Mutating a nanobody against a bacterial thioredoxin-like domain

The target is a small bacterial protein domain with a thioredoxin-like fold. The site on it pairs a helical stretch, which carries Leu39, Leu40 and Val43, with loops that carry Thr8, Met48, Thr49, Ser50 and Gly63. Every structure and outcome described here is a computational prediction, with no measurement behind it.

Target sequence: MQIKVIGTGCDKCDKLYGNTQEALTELGIEAQLEKVEDLLEIVKLGVMTSPSLMIDGKLVVSGQVVSKDKIKKLLRP

Starting nanobody: QVQLVESGGGLVQAGGSLRLSCAASGFTFSKAQMAWYRQAPGKEREWVAAIGSNPDDTKYADSVKGRFTISRDNAKNTVYLQMNSLKPEDTAVYYCYVLSSSQYWGQGTQVTVSA

Predicted complex (target, then binder):
């Protein structure tokens, strides 16, 4: 499972990253979690909003921070 | 509210130069990463150049490297695109862009390069 938290180093981006880490820990999911902050990489992913959350190449959160509980639901089938 | 206003477009002969400007408001400009996109008739919008909050952090699409220069003036909340050695394939509407919680596109500025 590959998870990307996408944004330009903003406070909201950091909060989404932390909420995602907590959700993974609470579910016991081992995933590759990375923060994507380089604008060229963000453009290549086709992401136009920040912060965003991508799970296995699928954009599941666009332009907002969501709670760890909501992320847990997104991580379960 | 995010506002982006492009200007400086026009008609120019191949080999010529233009400088585009983008006046920005409604966000903290000095911390934002900015980009230029362009869209030719019947084609998808494509990325041209990007600049980080650090003005020295610049990136370019391969098709424009060595010809275009992106820059910014944080005191004026303005991003620039200096376009040199223009080619007919550079003909497009040019848009500036900021990565934000929603997509905001202005009207753009038309650049037309004649052979």
């Amino acid at each position: 499972m590959q998870i990307k938290v996408i944004g330009t180093g903003c406070d909201k981006c950091d909060k989404l990253y932390g909420n995602t880490q907590e959700a993974l820990t609470e579910l016991g999911i081992e995933a590759q979690l990375e923060k994507v902050e380089d604008l060229l990489e963000i453009v290549k992913l086709g992401v136009m909003t920040s912060p965003s959350l991508m799970i296995d190449g699928k954009l599941v959160v666009s332009g907002q921070v969501v709670s760890k509980d909501k992320i847990k639901k997104l991580l379960r089938p | 509210q995010v506002q982006l206003v492009e200007s400086g477009g026009g008609l120019v002969q191949a080999g010529g130069s233009l400088r585009l400007s983008c006046a920005a408001s409604g966000f903290t400009f000095s911390k934002a990463q900015m980009a230029w996109y362009r869209q030719a008739p019947g084609k998808e919008r494509e990325w041209v150049a990007a600049i980080g909050s650090n003005p020295d952090d610049t990136k370019y699409a391969d098709s424009v490297k060595g010809r275009f220069t992106i820059s910014r003036d944080n005191a004026k909340n303005t991003v620039y695109l200096q376009m040199n050695s223009l080619k007919p394939e550079d003909t497009a509407v040019y848009y500036c862009y900021v990565l934000s919680s929603s997509q905001y596109w202005g009207q753009g500025t038309q650049v037309t390069v004649s052979a």

Residues are numbered sequentially along each chain, not by an antibody scheme. At the start, the nanobody's Gln33, Trp47 and Lys59 lie against the target's helix, while Tyr37, Tyr97, Leu99, Gln103 and Trp105 gather around the target's Met48. Each mutant is made from the best design so far, called the template, and compared with it.

Mutant 1. Changing serine 101 to aspartate, in CDR3, gives a nanobody that ranks worse. The serine rests against the target's Gly63, whereas the mutant cannot be placed with confidence. A charge may be awkward there in this template, but that is only an inference. The serine stays.

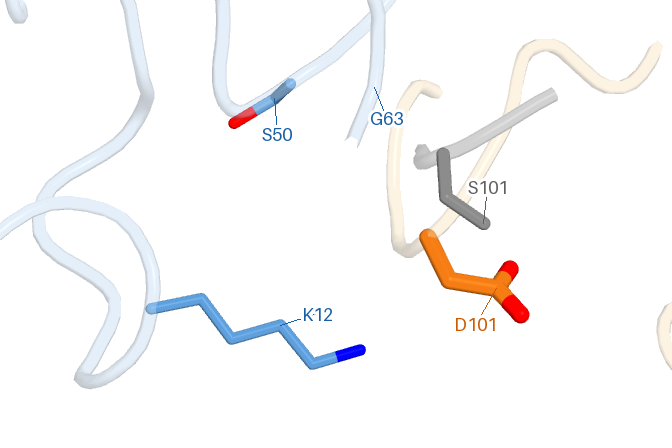
Serine 101 to aspartate, overlaid on the template's pose near target Lys12, Ser50 and Gly63, with the old side chain gray, the new one orange and target residues blue. These views use one predicted model apiece and draw its polar contacts as dashes; only those that persist from model to model count as bonds in the text.

Mutant 2. With serine 100 changed to alanine, also in CDR3, the design is predicted to bind worse. The serine makes a backbone-to-backbone hydrogen bond with the target's Ser50, and the mutant has no reliable pose. Alanine has the same backbone groups, so this contact does not explain the result. The template is unchanged.

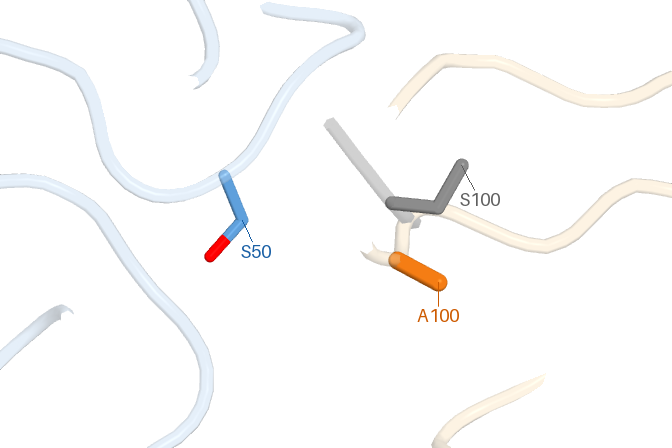
Serine 100 to alanine, overlaid on the template's pose beside target Ser50.

Mutant 3. Two CDR2 mutations, glycine 52 to asparagine and threonine 58 to tryptophan, together rank better. Neither original residue has a consistent contact with the target. Afterwards Asn52 only grazes the target's Leu39, and Trp58 still makes no lasting contact. The contacts do not account for the gain, and neither mutation can be credited alone. Both enter the template.

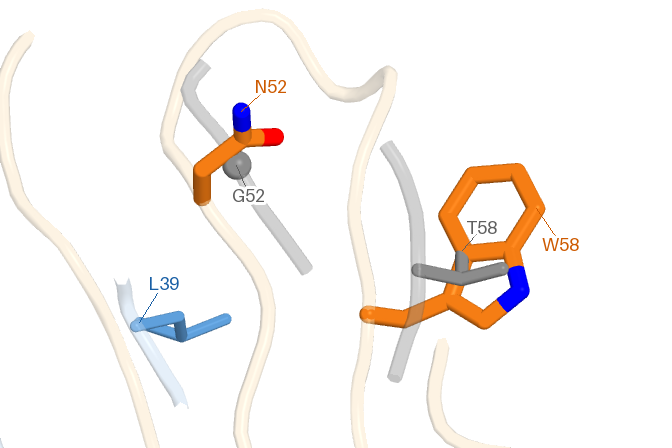
Glycine 52 to asparagine and threonine 58 to tryptophan, with target Leu39.

Mutant 4. The CDR3 pair serine 101 to glutamine and glutamine 103 to arginine ranks far worse. In the template, these residues lie against the target's Gly63 and Met48 respectively, but the mutant finds no dependable pose. Longer side chains may crowd the loops, or a charge may be unwelcome beside methionine. Both mutations are dropped.

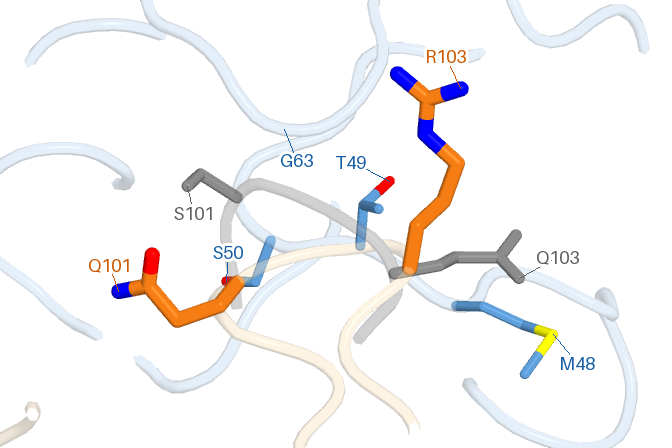
Serine 101 to glutamine and glutamine 103 to arginine, overlaid on the template's pose near target Met48, Thr49, Ser50 and Gly63.

Mutant 5. Serine 101 to threonine, combined with glutamine 103 to serine, is predicted to bind far worse. The same contacts with the target's Gly63 and Met48 give way to an uncertain placement. These replacements are small and neutral, so bulk and charge cannot be a general explanation for losses at this pair of positions. Neither is kept.

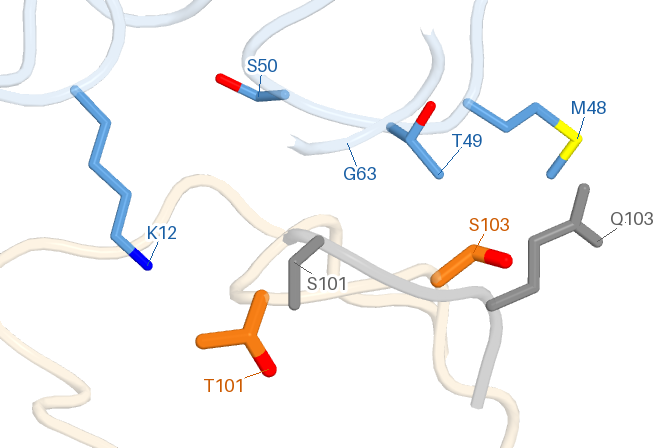
Serine 101 to threonine and glutamine 103 to serine, overlaid on the template's pose near target Lys12, Met48, Thr49, Ser50 and Gly63.

Mutant 6. Shortening leucine 99 to valine in CDR3 makes the design rank far worse. The leucine nestles among the target's Ile42, Met48, Thr49 and Ser50, and without it no convincing pose emerges. Valine is also hydrophobic, but it branches closer to the backbone and probably cannot reach far enough to fill the space. Leucine is retained.

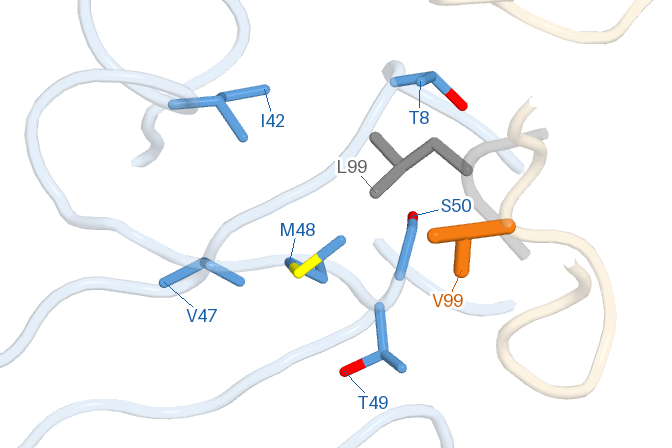
Leucine 99 to valine, overlaid on the template's pose among target Thr8, Ile42, Val47, Met48, Thr49 and Ser50.

Mutant 7. Methionine 34 to phenylalanine in CDR1, together with serine 101 to aspartate, is predicted to bind better. The nanobody shifts on the target. Phe34 brushes the target's Leu39, where methionine had no regular contact, and residue 101 leaves Gly63 to lie lightly against the target's Thr8 and Cys10. The nanobody's Gln33 gains a hydrogen bond to the backbone of target Glu37 and packs against Asp38. Its Ala50 meets target Val43, while its Leu99 gives up target Ile42, Met48 and Thr49.

The gain plausibly comes from this new seating. The same aspartate ranks worse in mutant 1, so its effect appears to depend on the surrounding sequence. Both mutations are carried forward.

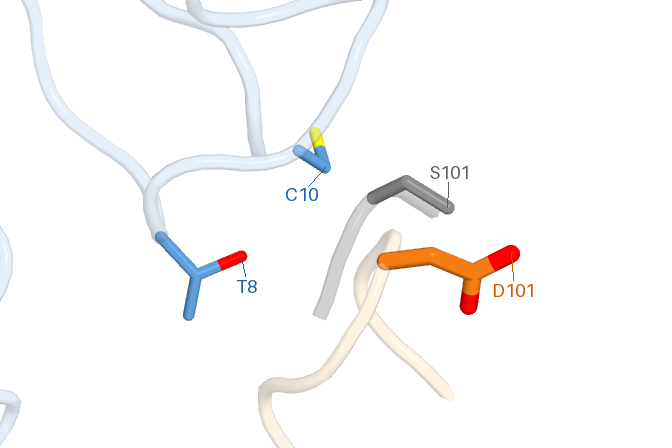
Serine 101 to aspartate near target Thr8 and Cys10, with the earlier nanobody overlaid on the mutant's pose.

Mutant 8. Lysine 59 to threonine, in CDR2, ranks better. The lysine lies against the target's Leu40 and Lys44, bringing two positive charges close together. Threonine keeps both contacts and carries no charge, so relief of repulsion is the likely reason for the gain. This mutant becomes the template.

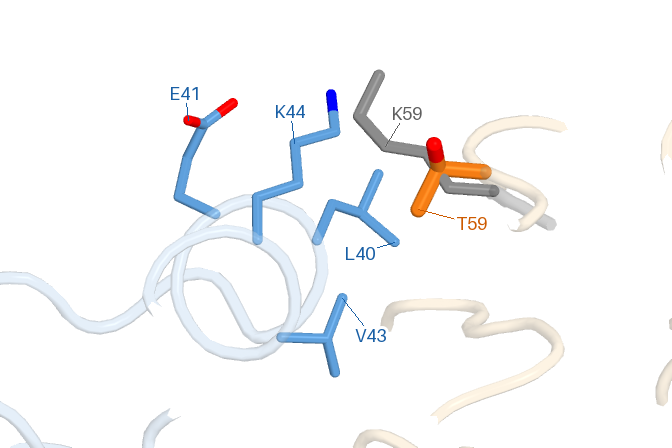
Lysine 59 to threonine beside target Leu40, Glu41, Val43 and Lys44.

Mutant 9. Serine 100 to alanine, on the present template, ranks about the same. Residue 100 now hydrogen-bonds through its backbone to the target's Thr8, and alanine preserves that bond. The nanobody's Trp47 also picks up a contact with target Lys44. The hydroxyl seems dispensable in this pose, although the same mutation ranks worse in mutant 2. The template keeps its serine.

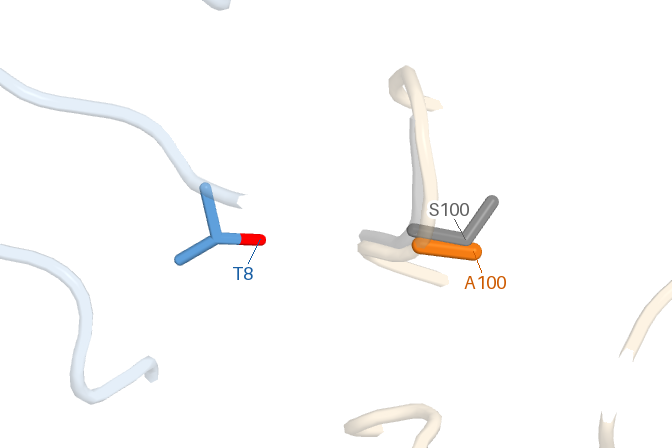
Serine 100 to alanine beside target Thr8.

Mutant 10. When aspartate 57 to methionine is paired with tryptophan 58 to isoleucine, the nanobody is predicted to bind far worse. Both CDR2 positions only skim the target's Leu40, before and after. Farther away, the backbone hydrogen bond from the nanobody's Ser100 to target Thr8 disappears. The local contacts do not explain so large a loss, and an effect on the shape of CDR2 is one possibility. The pair is discarded.

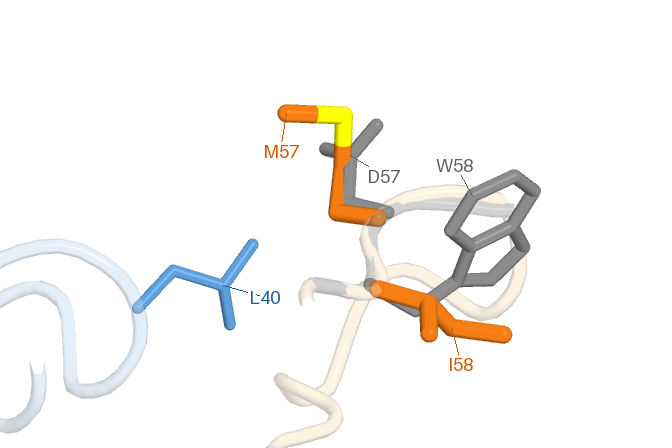
Aspartate 57 to methionine and tryptophan 58 to isoleucine near target Leu40.

Mutant 11. Phenylalanine 34 to arginine ranks worse. Either residue makes only marginal contact with the target's Leu39, and the mutant even adds packing between its Asp57 and target Leu40. This position usually points into a nanobody's core, so a charged side chain may disturb the support for CDR1. Phenylalanine remains.

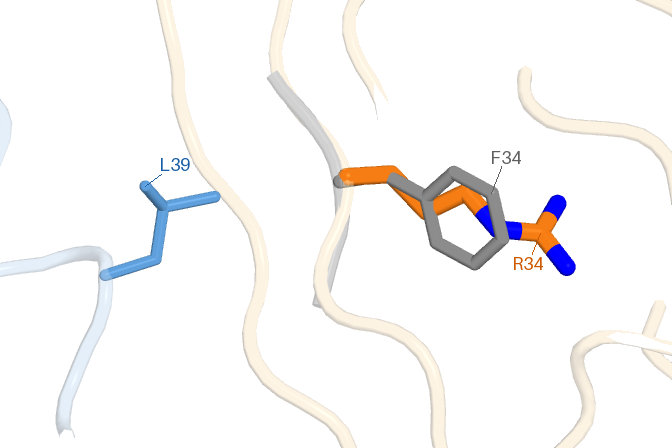
Phenylalanine 34 to arginine near target Leu39.

Mutant 12. Reverting asparagine 52 to glycine gives a design predicted to bind worse. In the current pose, the asparagine hydrogen-bonds to the target's Asp38 and packs against Leu40. Glycine loses the bond and scarcely reaches the leucine. The nanobody's Ala50 gains contact with Leu40, but its Gln33 no longer packs against Asp38. This single mutation isolates the value of Asn52 in this template, probably as a hydrogen-bond donor to the acidic side chain, and the asparagine stays.

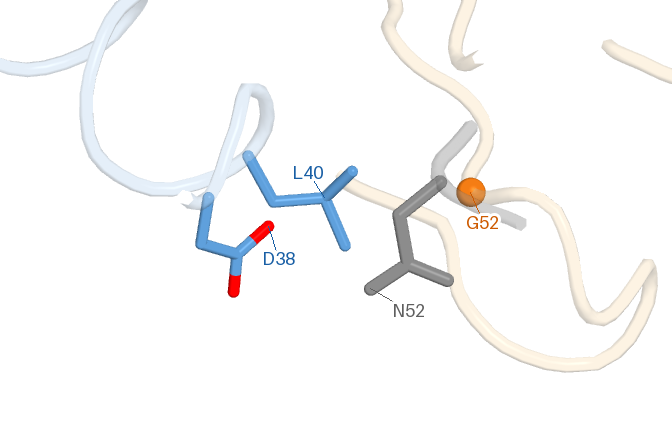
Asparagine 52 to glycine beside target Asp38 and Leu40.

Mutant 13. Replacing glutamine 103 with tyrosine produces a mutant that ranks better. The glutamine touches the target's Thr49 and hydrogen-bonds to the backbone of Ser50, whereas tyrosine packs against both residues. The nanobody's Tyr97 gains packing with target Met48, and its Ser100 loses the bond to target Thr8. Improved packing on this loop appears to outweigh the lost hydrogen bonds. Tyr103 joins the template.

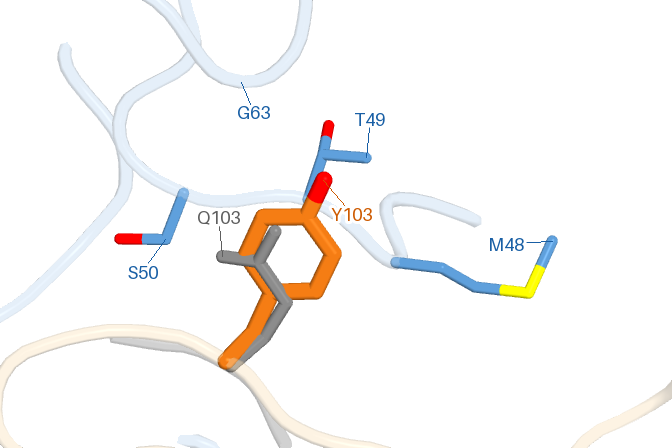
Glutamine 103 to tyrosine near target Met48, Thr49, Ser50 and Gly63.

Mutant 14. Serine 53 to arginine in CDR2, along with tyrosine 103 to valine, leaves the ranking essentially unchanged. Arg53 forms a hydrogen bond to the target's Thr8, where serine had no stable contact, and Val103 still lies against target Thr49 and Ser50. The nanobody's Ala50 gains target Leu39, while its Gln33 loses packing with target Asp38. Gains and losses may cancel, and neither mutation is adopted.

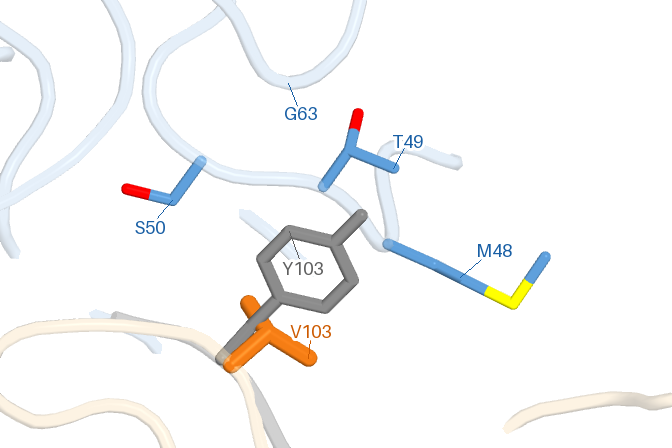
Tyrosine 103 to valine, one of this mutant's two mutations, near target Met48, Thr49, Ser50 and Gly63.

Mutant 15. Tyrosine 103 to valine alone is predicted to bind about as well as the template. Valine keeps the contact with the target's Thr49 but not Ser50, and the nanobody's Ala50 again meets target Leu39. An aromatic ring therefore seems unnecessary, and a smaller nonpolar surface can serve. Comparison with mutant 14 also suggests that Arg53 adds little despite its hydrogen bond. The template retains tyrosine.

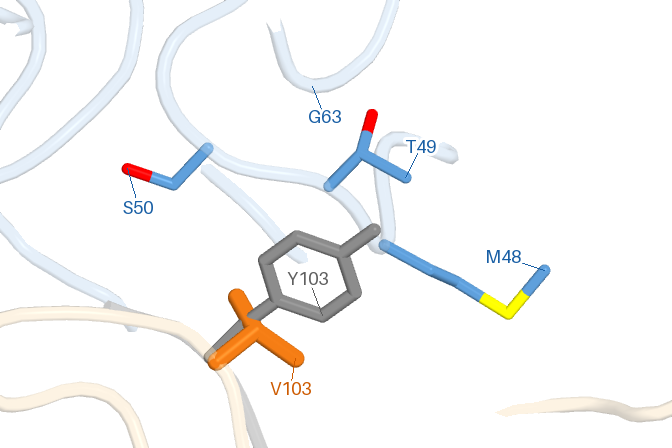
Tyrosine 103 to valine near target Met48, Thr49, Ser50 and Gly63.

Mutant 16. Alanine 35 to leucine in CDR1, with aspartate 101 to serine, ranks far worse. In the template, Ala35 lightly touches the target's Leu39 and Val43, and Asp101 grazes the target's Gly9 and Cys10. The mutant has no trustworthy pose. Leucine may crowd the helix, or the shifted pose may rely on aspartate, but the two effects cannot be separated. Neither mutation is kept.

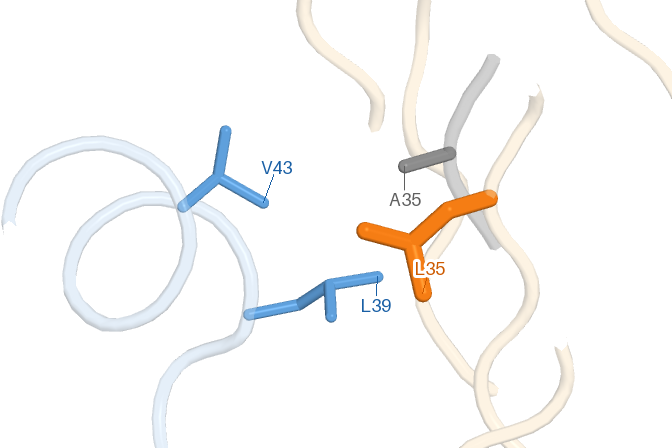
Alanine 35 to leucine, overlaid on the template's pose near target Leu39 and Val43.

The best design overall is mutant 13, which carries Phe34, Asn52, Trp58, Thr59, Asp101 and Tyr103. It is predicted to bind far better than the starting nanobody, and its interface is modelled with confidence.

Final nanobody: QVQLVESGGGLVQAGGSLRLSCAASGFTFSKAQFAWYRQAPGKEREWVAAINSNPDDWTYADSVKGRFTISRDNAKNTVYLQMNSLKPEDTAVYYCYVLSDSYYWGQGTQVTVSA

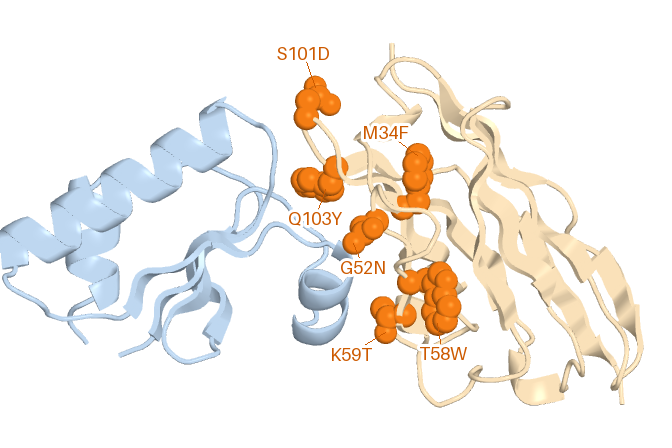
The whole final complex, with the target pale blue, the nanobody pale orange and the side chains that differ from the start as orange spheres.

Against this target, the predictions favor a binder that covers both the helix and the Met48 loop with largely nonpolar surface. The nanobody's Tyr37, Tyr97 and Trp105 surround the target's Met48, and Tyr97 also hydrogen-bonds to its backbone. Trp47 and Ala50 cover target Val43, while Leu99 lies against target Thr8 and Leu39. Nanobody position 103 does well with tyrosine or valine against target Thr49.

At the acidic end of the helix, the predictions favor neutral hydrogen-bonding side chains: the nanobody's Asn52 for target Asp38, and its Gln33 for the backbone of target Glu37 and Leu39. Position 59 is better uncharged, as threonine, beside target Lys44. Phe34 and Asp101 are favored as a pair, and Trp58 is best left in place, though its own contribution is unresolved.

The changes to avoid in the nanobody are lysine at 59, arginine at 34, glycine at 52 and, on the evidence of the earlier pose, valine at 99. The paired replacements at 57 and 58, and at 35 and 101, are also strongly disfavored. Preferences at positions 100 and 101 vary with the template, so they need checking again whenever the pose moves.